Side-chain swaps in a minibinder against a seed plant ADF-H domain protein

The target, an ADF-H domain-containing protein from Spermatophyta: MANAASGMAVDDECKLRFLELKAKRTHRFIIYKIDEKKKMVVVEKVGEPVLNYDDFAATLPANECRYAIFDYDFVTEENCQKSKIFFIAWSPDTARVRSKMIYASSKERFKRELDGIQVELQATDSAEVGLDVIQGRAN

The starting minibinder, 85 residues long: MDYGAIKRDVEVLMEPVHKLYETMIRHGMSKTRIMAMLMPLIKALLKLLDDLDNGRYGNVAERLRDGWRRYRIIKRLAEEEVARQ

Predicted complex (target, then binder):
């Protein structure tokens, strides 16, 4: 860990699971959590490819922050199948403000470990992670 | 000095600072602009809170007053930028 002084460290599993999702499409989503005691971002949960967006959205806790990756598959107007990798910063209003600020300040460094994010979403409630929002941002 | 009260006051300031962060994102302010304008204040407040938790009380009242000063300046600049749109 060459430069952990500026923020939270990133557990090696975080990048490993993301590379698996990106290269092999073996995961529908990944949920990340900051372990404040270890000062480290860790993998909390990995979603199987059979799961859909509603399954993913149900994993987001109502009063705690998370980062997430969701692999969104869709079909364009031209009947072309496409996918986009979403990064979701989940920061519900009911979360502790210290946690919200820790996630806000750690986000850009964490994202640098996850090369290939195509869309970023900041969400504070379930409406902001609705499938309609995801569809609108995928274009 | 009542360091518990100072800690509570730091948390009081953190609320509008975080709200400003979310406002900047929702108005489409660039990542570069947010990192330059607001992120140093966010990190300073987190550091102050961590110092208070660990008994490091150097200049904590002055650091809190500086946090409020910086917040007010950043808020005004952000509002002016939003008004231009």
């Amino acid at each position: 860990m060459a430069n952990a002084a500026s923020g939270m460290a990133v557990d090696d599993e975080c990048k490993l699971r993301f590379l698996e999702l990106k290269a092999k499409r073996t995961h529908r989503f990944i949920i990340y959590k900051i372990d404040e005691k270890k000062k480290m971002v860790v993998v909390e949960k990995v979603g199987e490819p059979v799961l859909n967006y509603d399954d993913f959205a149900a994993t987001l806790p109502a009063n705690e922050c998370r980062y997430a990756i969701f692999d969104y598959d869709f079909v364009t107007e031209e009947n072309c199948q496409k996918s986009k990798i979403f990064f979701i910063a989940w920061s519900p209003d009911t979360a502790r403000v210290r946690s919200k600020m820790i996630y806000a300040s750690s986000k850009e460094r964490f994202k640098r470990e996850l090369d290939g994010i195509q869309v970023e979403l900041q969400a504070t409630d379930s409406a902001e992670v609705g499938l309609d929002v995801i569809q609108g941002r995928a274009n | 000095m009542d360091y518990g009260a100072i800690k509570r006051d730091v948390e009081v300031l953190m609320e509008p600072v975080h709200k400003l962060y979310e406002t900047m994102i929702r108005h489409g302010m660039s990542k570069t602009r947010i990192m330059a304008m607001l992120m140093p204040l966010i990190k300073a407040l987190l550091k102050l809170l961590d110092d208070l938790d660990n008994g490091r009380y150097g200049n904590v009242a002055e650091r809190l007053r500086d946090g409020w000063r910086r917040y007010r300046i950043i808020k005004r600049l952000a509002e002016e930028e939003v008004a231009r749109q």

The site centres on a target helix that presents Val97, Met101, Ile102, Ala104 and Ser105, bordered by the charged Arg98, Lys100, Lys107, Glu108 and Lys111. Binder helices 1 and 2 both lie against this stretch, and helix 1 also reaches the target's Gln122, on a strand, and Glu128. Nothing here is measured in a lab; the structures and binding effects are all computational predictions. Each mutant is made from the current lead and compared with it, beginning with the starting design.

1. p.Glu11Leu, in helix 1, leaves predicted affinity about where it was. Glutamate only grazes target Val97, and leucine does the same. An unfavorable pairing of binder Lys7 with target Arg98 disappears, with no evident benefit. Position 11 seems too peripheral for a hydrophobic side chain to pay off, and the swap is not kept.

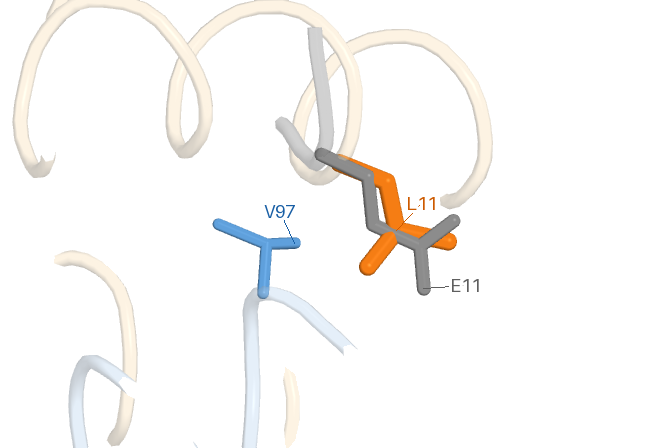
p.Glu11Leu beside target Val97, with the old side chain in gray, the new one in orange and target residues in blue. The close-ups each come from a single predicted structure, whose polar contacts are dashed; the text follows the consensus of the predictions, so the two can differ.

2. With p.Lys43Leu, in helix 2, the design is about as likely to bind, by the model. Lysine rests against target Ser105, whereas leucine meets Ala5 near the target's N-terminus. That looks like an even trade between small contacts, so Lys43 stays.

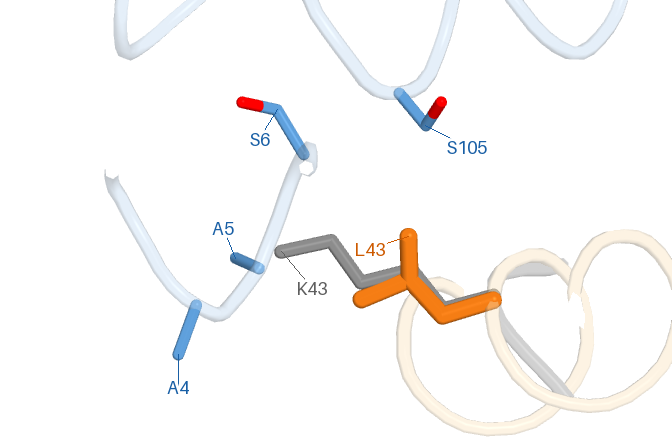
p.Lys43Leu with target Ala4, Ala5, Ser6 and Ser105.

3. p.Lys43Ile makes no appreciable difference to predicted binding. The branched side chain gives up target Ser105 and settles against target Ser6. Neither aliphatic replacement appears to find more useful surface than lysine already covers, and the starting design remains the current lead.

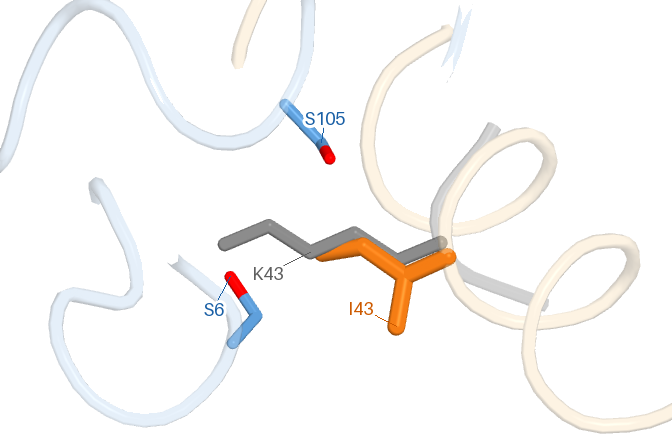
p.Lys43Ile with target Ser6 and Ser105.

4. p.His18Asp, in helix 1, is predicted to weaken binding greatly. Histidine lies against target Lys100 and Met101 in the middle of the site. The mutant cannot be placed reliably on the target, so there are no new contacts to interpret. Plausibly, this design cannot afford to lose the ring and add a negative charge between its own Glu15 and Glu22. The swap is dropped.

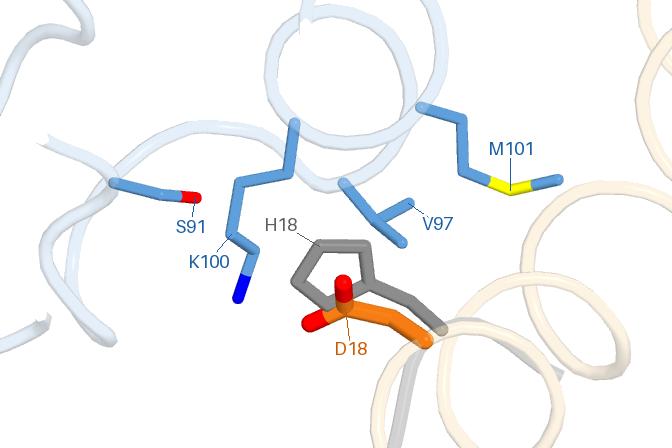
p.His18Asp, superimposed on the earlier design's pose, with target Ser91, Val97, Lys100 and Met101.

5. For p.His18Tyr, predicted affinity increases. Tyrosine retains histidine's contacts with target Lys100 and Met101 and extends to Val97. The likely benefit is that a larger aromatic ring covers more of this nonpolar surface, which includes the hydrocarbon stem of the lysine. This mutant becomes the current lead.

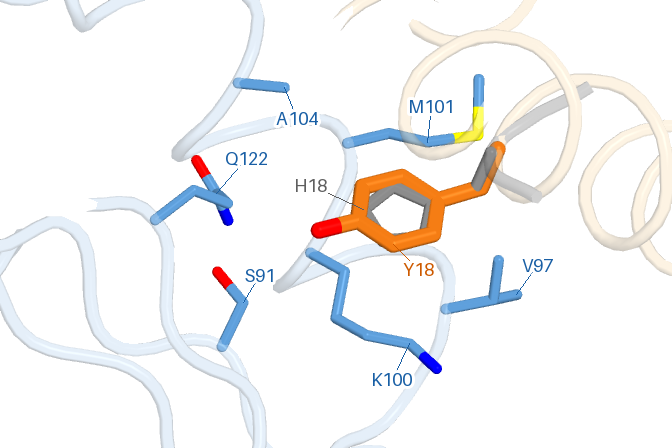
p.His18Tyr among target Ser91, Val97, Lys100, Met101, Ala104 and Gln122.

6. p.Lys43Ile, now in the presence of Tyr18, leaves predicted affinity essentially unchanged. Where lysine leans on target Ser105, isoleucine only brushes that residue and target Ser6. The change on helix 1 evidently does not make position 43 any more selective, and lysine is retained.

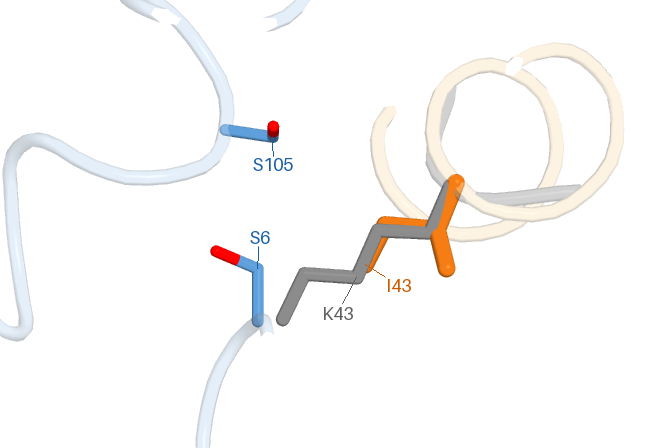
p.Lys43Ile in the Tyr18 design, with target Ser6 and Ser105.

7. p.Ile25His, further along helix 1, makes the design less likely to bind, by the model. Both side chains sit against target Gln122, but the hydrogen bond from binder Tyr21 to target Lys107 is lost. A flat, polar ring may fit this spot less well than isoleucine and disturb the tyrosine one turn away. Ile25 stays.

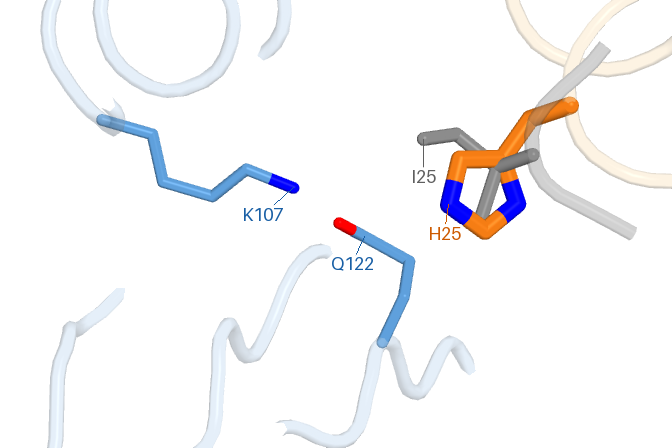
p.Ile25His with target Lys107 and Gln122.

8. p.Glu22Ile, also in helix 1, is predicted to strengthen binding. Glutamate sits near target Asp93, where the negative charges should repel. Isoleucine removes that conflict and makes contact with target Gln122. Both effects may help, and this swap cannot separate them. The current lead now carries Tyr18 and Ile22.

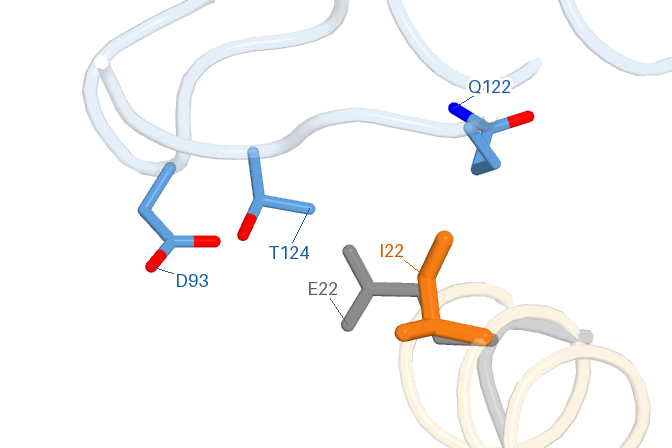
p.Glu22Ile with target Asp93, Gln122 and Thr124.

9. After p.Leu49Gln, in helix 2, predicted affinity holds steady. Leucine lies along target Arg98, and glutamine keeps that contact while adding a hydrogen bond to it. Meanwhile, binder Asp53 loses its salt bridge to the same arginine, so the gain and loss may cancel. The current lead is unchanged.

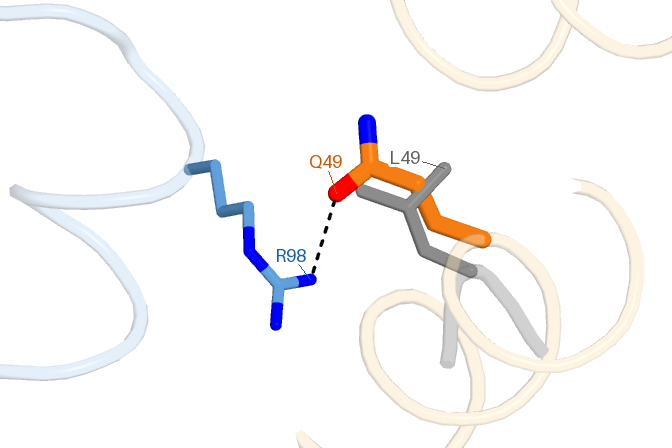
p.Leu49Gln beside target Arg98.

10. p.Leu49Glu is about neutral for predicted binding. Glutamate replaces leucine's packing with a salt bridge to target Arg98, and again the bridge from binder Asp53 goes. The arginine appears simply to change partners, which shows why a new charge pair has to be weighed against whatever it displaces. Leu49 stays.

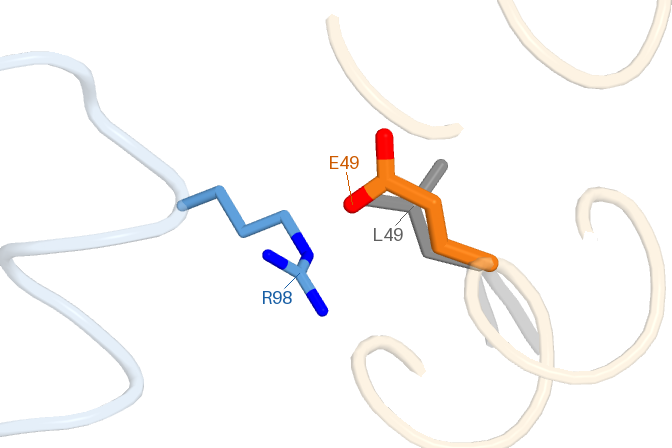
p.Leu49Glu beside target Arg98.

11. With p.Ile42Trp, in helix 2, predicted affinity decreases. Isoleucine touches target Met101, while tryptophan spreads over Met101, Ala104 and Ser105 and hydrogen-bonds to Ser105 and the Met101 backbone. Binder Tyr18 and Lys43 also pick up target Val97 and Ala5, respectively. However, binder Ile22 and Ile25 come off target Gln122, and binder Tyr21 loses its hydrogen bond to target Lys107. The bulky ring probably wins its local contacts by levering part of helix 1 away, and it is not kept.

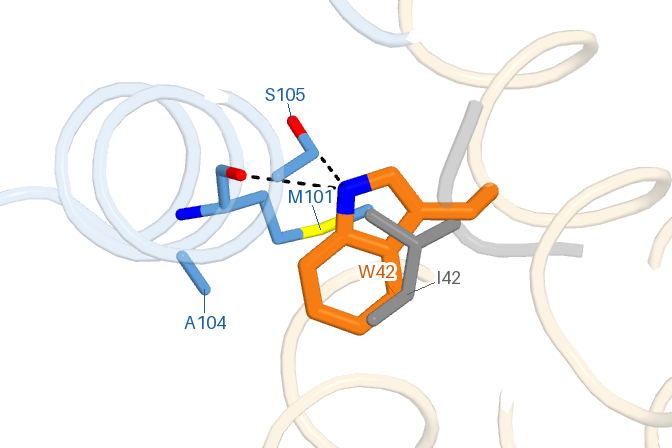
p.Ile42Trp with target Met101, Ala104 and Ser105.

12. p.Tyr18Asp gives a mutant about as likely to bind as the current lead, by the model. Aspartate keeps tyrosine's contacts with target Lys100 and Met101 and forms a salt bridge to that lysine. Binder Ile22 gains target Thr124, while binder Leu45 loses target Met101. Compare mutant 4, which also has Asp18 and differs only in having Glu22. Replacing that nearby acid with isoleucine may ease charge crowding or anchor the helix well enough to tolerate aspartate. Tyr18 is carried forward.

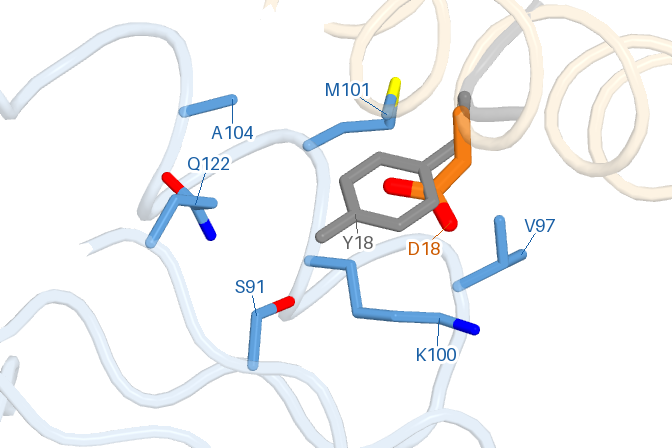
p.Tyr18Asp among target Ser91, Val97, Lys100, Met101, Ala104 and Gln122.

13. p.Ile25Ser is predicted to weaken binding. Isoleucine reaches target Gln122, but serine makes no lasting contact with the target, and a salt bridge between binder Lys31 and target Glu120 also disappears. Taken with the histidine result, this suggests that position 25 needs both reach and a nonpolar shape. Isoleucine remains.

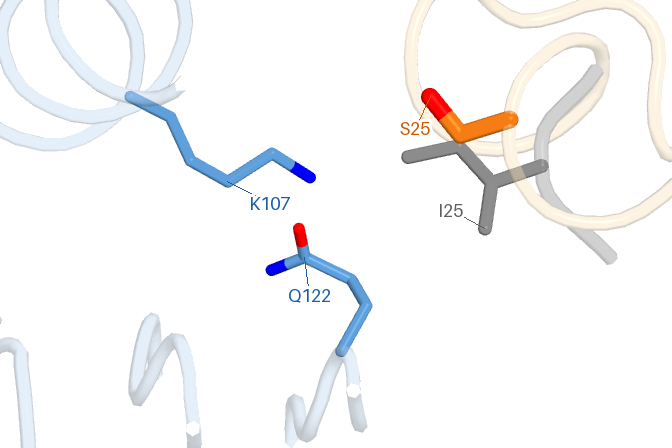
p.Ile25Ser with target Lys107 and Gln122.

14. p.Leu46Phe, in helix 2, lowers predicted affinity. Phenylalanine keeps leucine's contacts with target Met101 and Ile102 and adds target Met1 and Ala5, while binder Val17 comes against Met101. Along helix 2, though, Lys43, Leu45 and Leu49 lose their respective contacts with target Ser105, Met101 and Arg98. As at position 42, extra bulk seems to unseat other parts of the interface. Leu46 stays.

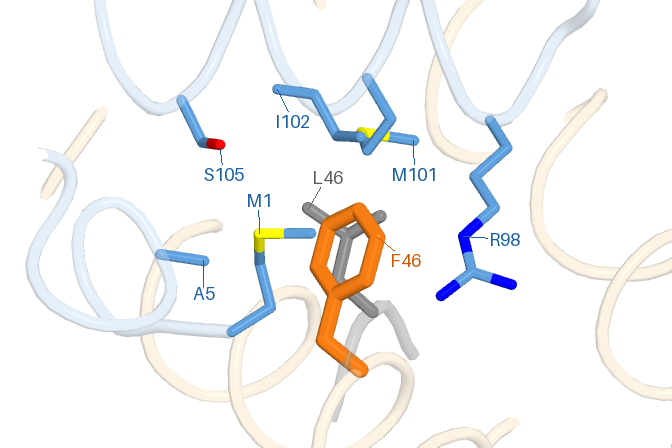
p.Leu46Phe with target Met1, Ala5, Arg98, Met101, Ile102 and Ser105.

15. With p.Met39Ile, in helix 2, the design is more likely to bind, by the model. The contacts do not explain this: both residues rest on target Ser105, and the salt bridges from binder Lys31 to target Glu120 and from binder Asp53 to target Arg98 are lost. One possibility is that isoleucine, being less flexible than methionine, gives up less freedom on binding. Ile39 joins Tyr18 and Ile22 in the current lead.

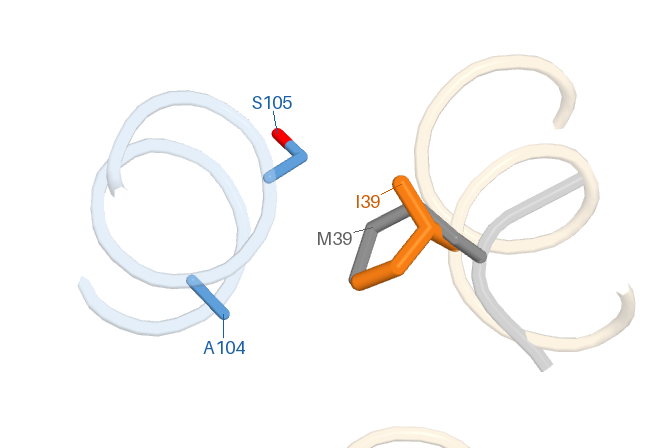
p.Met39Ile with target Ala104 and Ser105.

16. p.Glu11Tyr has little effect on predicted affinity. In the current lead, glutamate has no consistent target partner, whereas tyrosine is long enough to lie against target Val97. As with leucine earlier, extra nonpolar surface at this edge seems to be worth little, and Glu11 is retained.

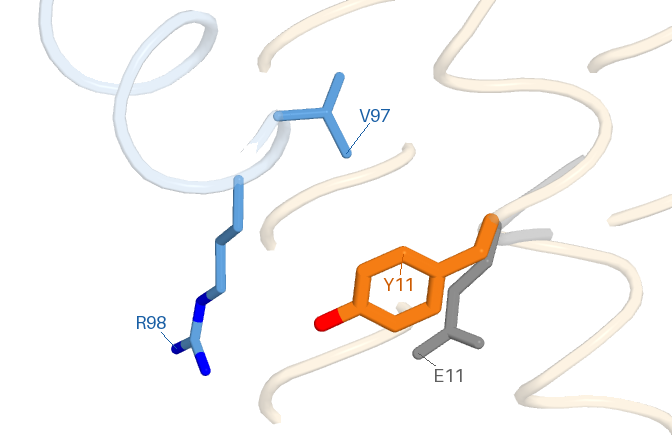
p.Glu11Tyr with target Val97 and Arg98.

17. For p.Lys31Met, in the loop between helices 1 and 2, predicted affinity decreases. Lysine sits near the like charge of target Lys111, and methionine removes that pairing while just skimming target Glu108. Binder Asp50 also gains a salt bridge to target Arg98, so the contacts alone do not account for the drop. Lys31 pairs with target Glu108 or Glu120 in earlier leads, which suggests that its charge may be useful overall. It stays.

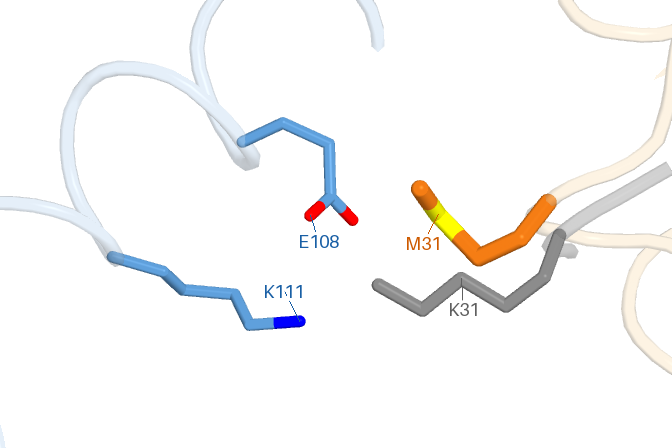
p.Lys31Met with target Glu108 and Lys111.

18. p.Leu45Gln, in helix 2, makes the design far less likely to bind, by the model. Leucine presses against target Met101, whereas glutamine finds no stable contact with the target. Binder Lys31 and Met35 now meet target Glu108, and binder Asp53 regains target Arg98, but these do not compensate. A polar amide probably disrupts the hydrophobic enclosure around Met101, and perhaps the binder's own core too. The swap is dropped.

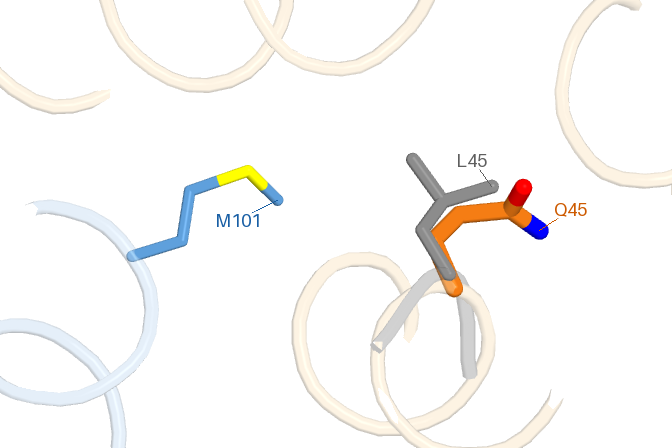
p.Leu45Gln beside target Met101.

The best design of the series is mutant 15, which carries p.His18Tyr + p.Glu22Ile + p.Met39Ile. Its predicted affinity is much higher than that of the start, and its interface is modelled with confidence.

Its sequence: MDYGAIKRDVEVLMEPVYKLYITMIRHGMSKTRIMAMLIPLIKALLKLLDDLDNGRYGNVAERLRDGWRRYRIIKRLAEEEVARQ

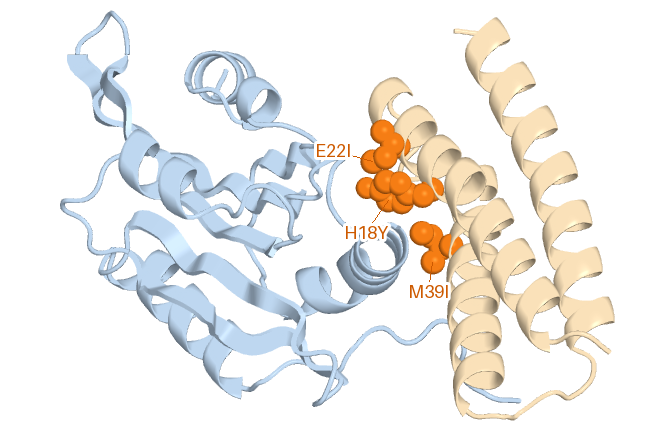
The final complex, with the target in pale blue, the binder in pale orange and the side chains of p.His18Tyr + p.Glu22Ile + p.Met39Ile as orange spheres.

For this target, the predictions favor a close-fitting, largely hydrophobic enclosure around its Met101, built from binder Met14, Tyr18, Ile42, Leu45 and Leu46. Medium-sized aliphatic side chains suit positions 42, 45 and 46, and isoleucine is preferred over methionine at 39, against target Ser105. At position 18, tyrosine does better than histidine, while aspartate keeps pace only in the design with Ile22.

Beyond that centre, the favored design holds target Gln122 with Ile22 and Ile25. Binder Tyr21 hydrogen-bonds to target Lys107, and binder Arg26 engages target Thr124 and Glu128, although neither binder position is varied here. Lysine is preferred over methionine at loop position 31. Binder positions 11, 43 and 49 tolerate the replacements tried but gain nothing from them.

The predictions argue against large aromatics at binder positions 42 and 46, polar residues at 25 and 45, and an acid at 22 near target Asp93, especially alongside another at 18. They also favor judging each swap across the whole interface, since a new contact often comes at the expense of an existing one.